# Designing a minibinder against a bacterial SCP2 domain-containing protein

Target sequence: MALSFPSLEWVEEFKRQINSSEGYKKAGATWTAGPVALIISAKPEIGLNEDWGIWLDLHQGICRDAKRVSFEEAQKAPFCITGGYARWKQVIKKELGPVKGMMQGKLRLKGDLPTIVRYIKASQELVECTTRIETKFLDE

Starting binder: QEFYLKDENFEFYLYEYFEYYYGGEEVKTYAFEINDVLIVARIRGNKVKLYMAYEDEDGNYKSEVREFEADSLKEVFEKAKEFVEEILQ

Here is the predicted structure of the unmutated complex.
């Protein structure tokens, strides 16, 4: 059954995929830098009428919690990555690497970019997790 | 601020540059790419930390940190080029 991106069901499945991923468990094993928030910017043209934040409580290779948050709450994370719907769709489809996207300004990072670069394999593994979610996109 | 430089052996893209103060010290950060090696240079005075990430021949992502002193941005980019040459050998 396909899950809409974004949706509460999609976020819960993302948590499940992260926590069943041996690749992420290994690549993120040393991560203690705190939660990572992802913001999908509003795009009313496709029915996304407000910013949609995803909070990932990542710790030592485990996602301890995954939930929807407001834009304001997401900004409190030590790492907050903002992008338009099309950019996140490219990330999920493996058409845009998230670290390269941050460096190119296609995704906006609030947080320590060198730390993100050091954990590039962990970010690759998180993208792999999203590819295992049967996703329905709002603009299709 | 993105630009592209190509020569015989290198493709160079400068993506971002910004400055800020941390603990009363100016910190300059440059995000750029040389031959698909992703690089962030963090500069405090003449001390440089170069954070590099790349994909190896097997498709696995790797990261490395190099530290050195440089008196100019030109020296930072030249050292980065040297490290990319080492990585891609």
């Amino acid at each position: 059954m396909a899950l809409s991106f974004p949706s509460l069901e999609w976020v819960e499945e993302f948590k499940r995929q992260i926590n069943s991923s041996e690749g992420y468990k290994k690549a993120g094993a040393t991560w203690t830098a705190g939660p990572v928030a992802l913001i999908i910017s509003a795009k009313p043209e496709i029915g996304l009428n407000e910013d949609w934040g995803i909070w990932l409580d990542l710790h030592q290779g485990i996602c301890r919690d995954a939930k929807r948050v407001s834009f304001e709450e997401a900004q409190k994370a030590p790492f907050c990555i903002t992008g338009g719907y099309a950019r996140w769709k490219q990330v999920i489809k493996k058409e845009l690497g998230p670290v390269k996207g941050m460096m190119q300004g296609k995704l906006r990072l609030k947080g320590d970019l060198p730390t993100i670069v050091r954990y590039i394999k962990a970010s690759q593994e998180l993208v792999e997790c999203t590819t295992r979610i049967e996703t329905k996109f709002l603009d299709e | 601020q993105e630009f592209y430089l190509k020569d015989e052996n290198f493709e160079f893209y400068l993506y971002e540059y910004f400055e800020y103060y941390y603990g009363g010290e100016e910190v300059k950060t440059y995000a750029f790419e040389i031959n698909d090696v992703l690089i962030v240079a963090r500069i405090r005075g003449n001390k440089v930390k170069l954070y590099m990430a790349y994909e190896d021949e097997d498709g696995n992502y790797k990261s490395e940190v190099r530290e050195f002193e440089a008196d100019s941005l030109k020296e930072v980019f030249e050292k980065a080029k040297e490290f990319v040459e080492e990585i891609l050998q």

All structures and changes in binding described here were predicted by computation, not measured.

## Trial 1: Y15I+S63G

Given Y15I+S63G, predicted binding dropped relative to the starting binder, the first reference. Y15, in binder strand 1, had rested against target M103 and Q104, whereas isoleucine met M102 and M103, leaving Q104 to binder Y13. In strand 5, glycine gave up S63's packing and hydrogen bond with target R118, and binder Y51 and V65 also lost that arginine. Either replacement could have been responsible.

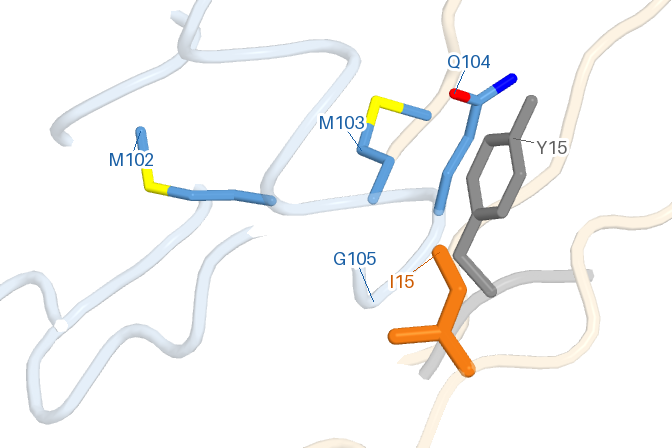
Y15I near target M102 to G105, with the old binder overlaid on the new pose (old side chain gray, new orange, target blue). Only one of the repeated predictions is pictured each time, with dashes for its possible hydrogen bonds; only those that persist from model to model count as bonds in the text.

## Trial 2: R66K+D71K

With R66K+D71K included, the binder was predicted to track the reference closely. Neither position, in strand 5 and a loop respectively, held a steady target contact before or after, which probably explained why even a charge reversal was tolerated.

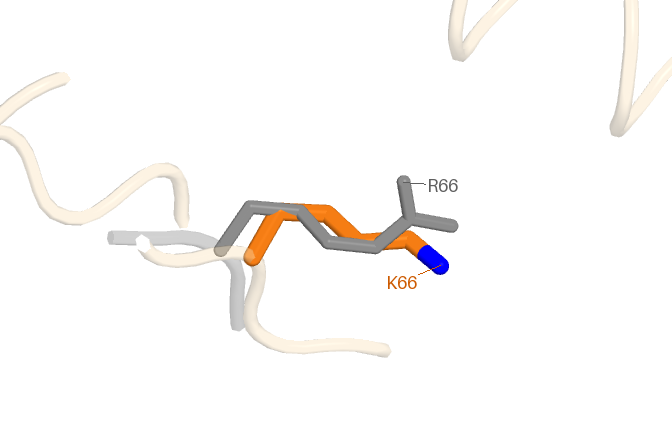
R66K, with no target residue close enough to draw.

## Trial 3: Y15M+F32Y

When Y15M+F32Y was made, modelled recognition of the target deteriorated. Methionine only grazed target M102, abandoning the tyrosine's contacts with M103 and Q104, while position 32 in strand 2 brushed M103 with either ring. Binder Y4 and Y13 picked up target Q104, but Y51 lost V117. The contacts pointed toward position 15, although it was not tested alone.

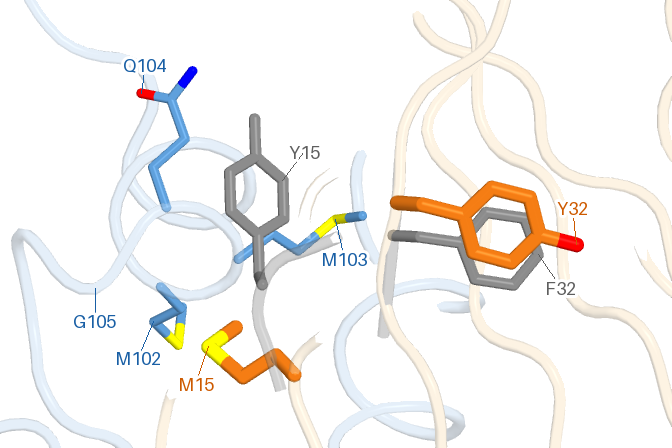
Y15M+F32Y near target M102 to G105, with the old binder overlaid on the new pose.

## Trial 4: E55K

E55K made predicted binding stronger and entered the reference. Neither side chain at this strand 4 position engaged the target steadily. Nearby, however, the backbone of binder G59 gained a hydrogen bond to target Q124, and N60 gained one to K121. The benefit therefore seemed indirect, perhaps a local adjustment of the binder.

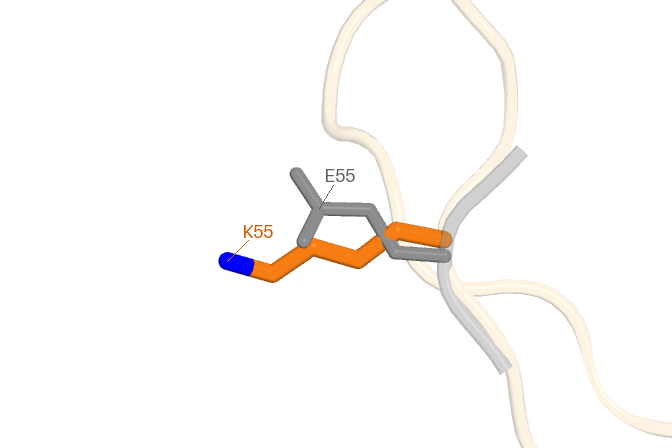
E55K, with no target residue within drawing range.

## Trial 5: Y15F+A53Y

Y15F+A53Y strongly disfavored complex formation in the prediction. Phenylalanine, lacking the hydroxyl, only skimmed target M102 and M103. In strand 4, A53 had met target I120, and the much larger tyrosine reached V117 and R118 as well. The pose shifted, binder Y51 lost those same two residues, and the G59 hydrogen bond disappeared. The new ring may have crowded out its neighbor, though the two replacements were not separated.

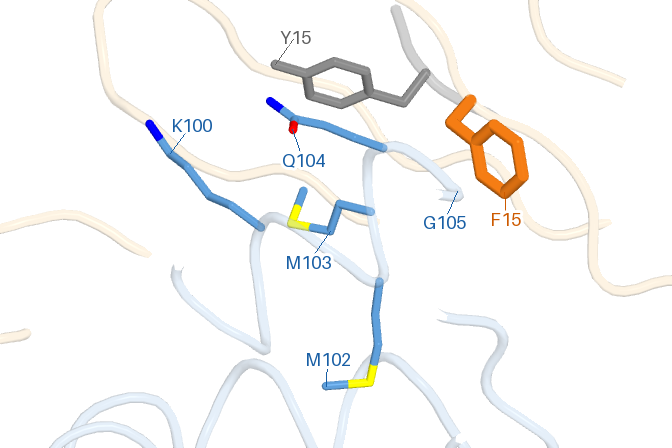
Y15F beside target K100 and M102 to G105.

## Trial 6: Y51F

Against the target, Y51F made for an essentially unchanged binder in the model. Both rings at this strand 4 position lay against target P114, V117 and R118. This suggested that the ring did the work and the hydroxyl was dispensable. The reference kept tyrosine.

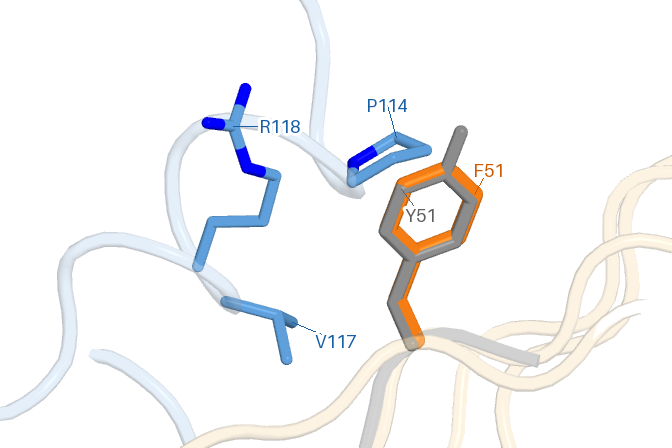
Y51F with target P114, V117 and R118.

## Trial 7: E2K

Given E2K, computed binding stayed level. The glutamate, in a binder loop, had only brushed target Q104, whereas lysine donated a hydrogen bond to its backbone. Such bonds from flexible side chains often gain little over bonding to water, and the replacement was not kept.

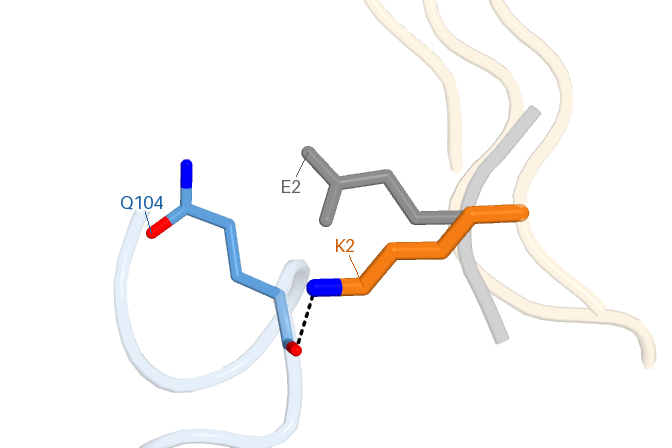
E2K beside target Q104.

## Trial 8: Y15D+V40G

With Y15D+V40G included, the binder was expected to underperform the reference. Aspartate, poorly suited to covering a methionine, held no steady target contact. In strand 3, V40 had fitted against target L113 and P114, but glycine made only glancing contact with P114 and V117. The pose shifted, and new contacts from binder T29, A31 and R42 apparently could not offset the removal of two hydrophobic side chains.

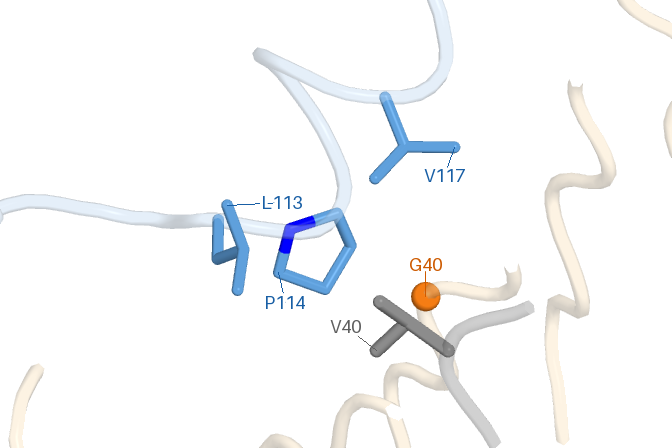
V40G near target L113, P114 and V117.

## Trial 9: V40A+A53G

When V40A+A53G was made, predicted recognition improved, and both replacements joined the reference. Alanine preserved the valine's contacts with target L113 and P114, while G53 only skimmed V117 and I120. Binder T29 now reached target P114, L38 reached V99, and D36 formed a salt bridge with K100, although the G59 and N60 hydrogen bonds were lost. Smaller side chains may have let the sheet settle more snugly against the target's helices, but neither replacement could be credited alone.

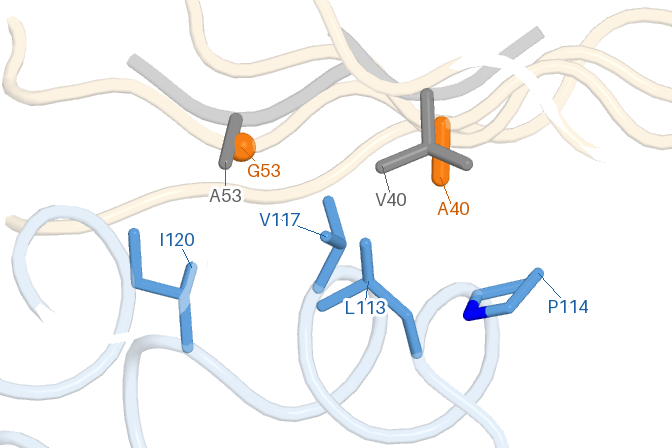
V40A+A53G facing target L113, P114, V117 and I120.

## Trial 10: A40M

A40M made computed binding much weaker. Methionine kept target L113 and P114 and added M103 and V117, while binder D36 lost its salt bridge with K100. Touching more residues thus did not mean fitting better: the long side chain was probably too bulky for this space.

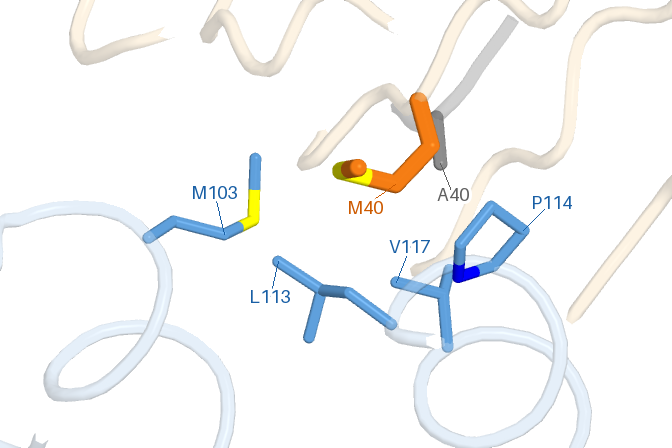
A40M among target M103, L113, P114 and V117.

## Trial 11: E64L

E64L likely left complex formation unaffected. This strand 5 position had no lasting target contact as either residue, so the added hydrophobic surface had nothing on the target to cover.

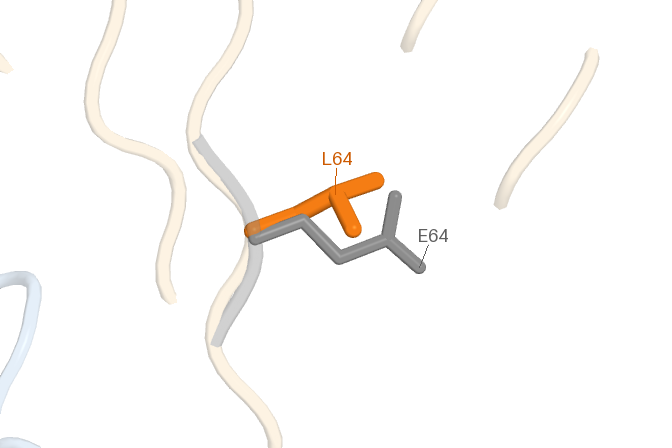
E64L, with no target residue near enough to show.

## Trial 12: E26L+M52L

E26L+M52L made for a binder predicted to be about as good as the reference, which stayed in place. Position 26 in strand 2 remained out of steady contact, and position 52 in strand 4 only grazed target V117 as either residue. Strand side chains alternate between faces, so position 52 probably pointed away from the surface used by Y51.

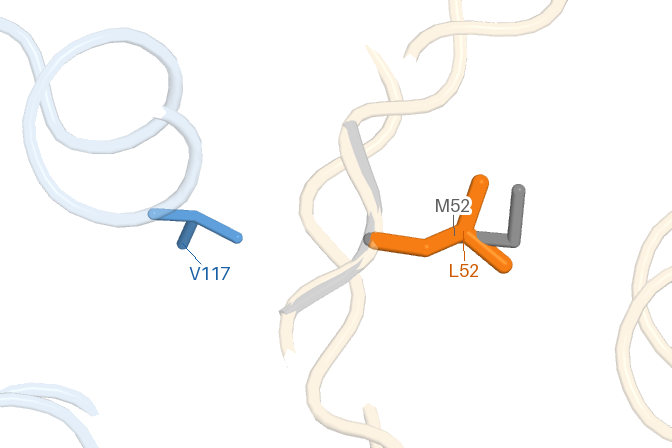
M52L near target V117.

## Trial 13: E16G+N60E

Given E16G+N60E, predicted binding rose, and the pair was carried forward. In strand 1, glycine removed a faint contact with target M102. In strand 5, N60 had been without a steady partner, whereas glutamate formed a salt bridge with target K121. That charge pairing was the plausible source of the gain, which came despite loss of the binder D36 bridge, but a contribution from E16G could not be excluded.

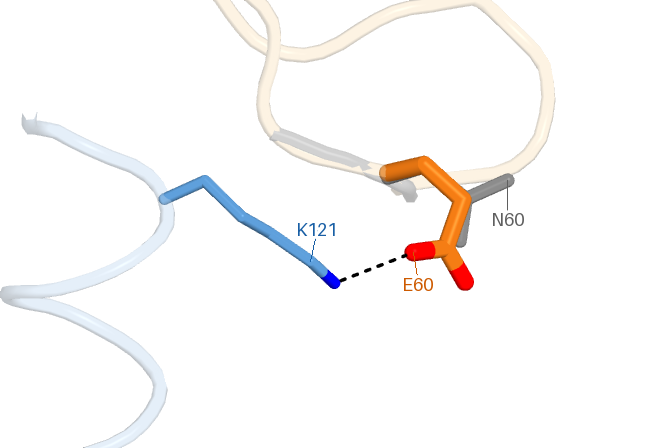
N60E beside target K121.

## Trial 14: A40G+Y51L

With A40G+Y51L included, the binder was predicted to fall far short of the reference. Glycine lost target L113 and retained only light contact with M103, P114 and V117. Leucine kept P114 and R118 but missed V117, which both aromatic rings had covered. Binder R42 and V65 gained contacts, but K49 came near the like-charged target R118. Thinner hydrophobic packing and repulsion may both have contributed.

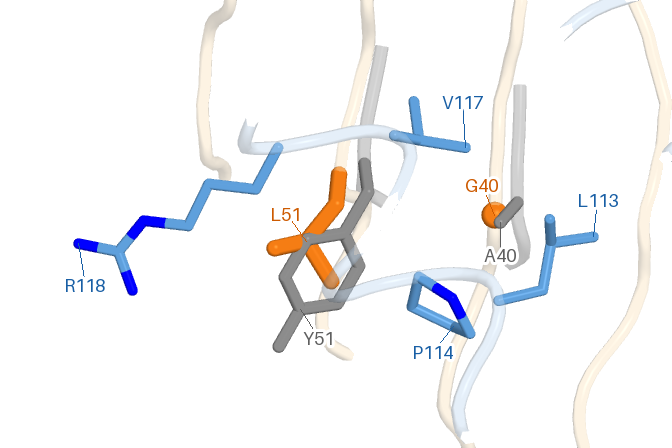
A40G+Y51L facing target L113, P114, V117 and R118.

## Trial 15: Y54W

When Y54W was made, modelled recognition continued unaltered. Both rings at this strand 4 position merely brushed target I120, so the larger one apparently found nothing more to bury. Tyrosine was retained.

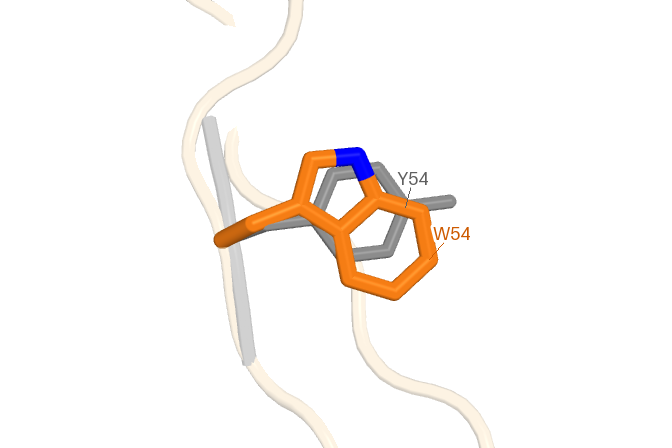
Y54W, with no target residue close enough to draw.

## Trial 16: T29F+L38Q

T29F+L38Q made predicted binding far weaker, and the binder adopted a different pose. In strand 2, position 29 exchanged target P114 for M103 and V117. In strand 3, L38 had covered target V99, K100 and M103, whereas glutamine lay elsewhere, hydrogen bonding to T30, Y119 and the R118 backbone. A polar amide at a hydrophobic patch, a bulky ring at position 29, or both may have undermined the original pose.

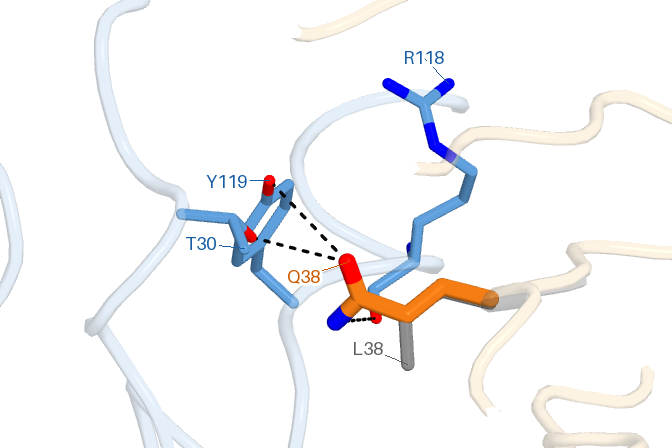
L38Q near target T30, R118 and Y119, with the old binder overlaid on the new pose.

## What the predictions favored

The best design emerged from trial 13 and carried E16G+V40A+A53G+E55K+N60E. It was predicted to bind far better than the start, with a confidently modelled interface.

Final binder: QEFYLKDENFEFYLYGYFEYYYGGEEVKTYAFEINDVLIAARIRGNKVKLYMGYKDEDGEYKSEVREFEADSLKEVFEKAKEFVEEILQ

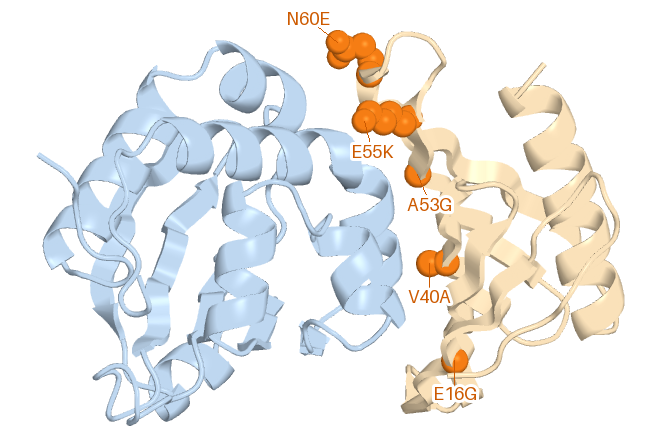
The final complex, with the target pale blue, the binder pale orange and the replaced side chains as orange spheres.

The predictions favored a sheet presenting hydrophobic side chains to the target's helices. Binder Y15 covered target M103 and Q104, L38 covered V99, K100 and M103, and Y61 lay against I120, K121 and Q124. Position 51 accepted tyrosine or phenylalanine over target P114, V117 and R118. Between these, small residues fitted well: binder T29 at target P114, A31 at M103, A40 at L113 and P114, and glycine at position 53.

Complementary polar groups completed the interface. Binder E33 paired with target K100, R42 with D112, and E60 with K121, while S63 hydrogen bonded to the R118 backbone. Binder K55 helped without steady contact.

The clearest thing to avoid was bulk at binder position 40. Designs also fared worse with glycine there, large rings at 29 or 53, glutamine at 38, leucine at 51, glycine at 63, or any tested substitute for Y15, although each of these came paired with another replacement.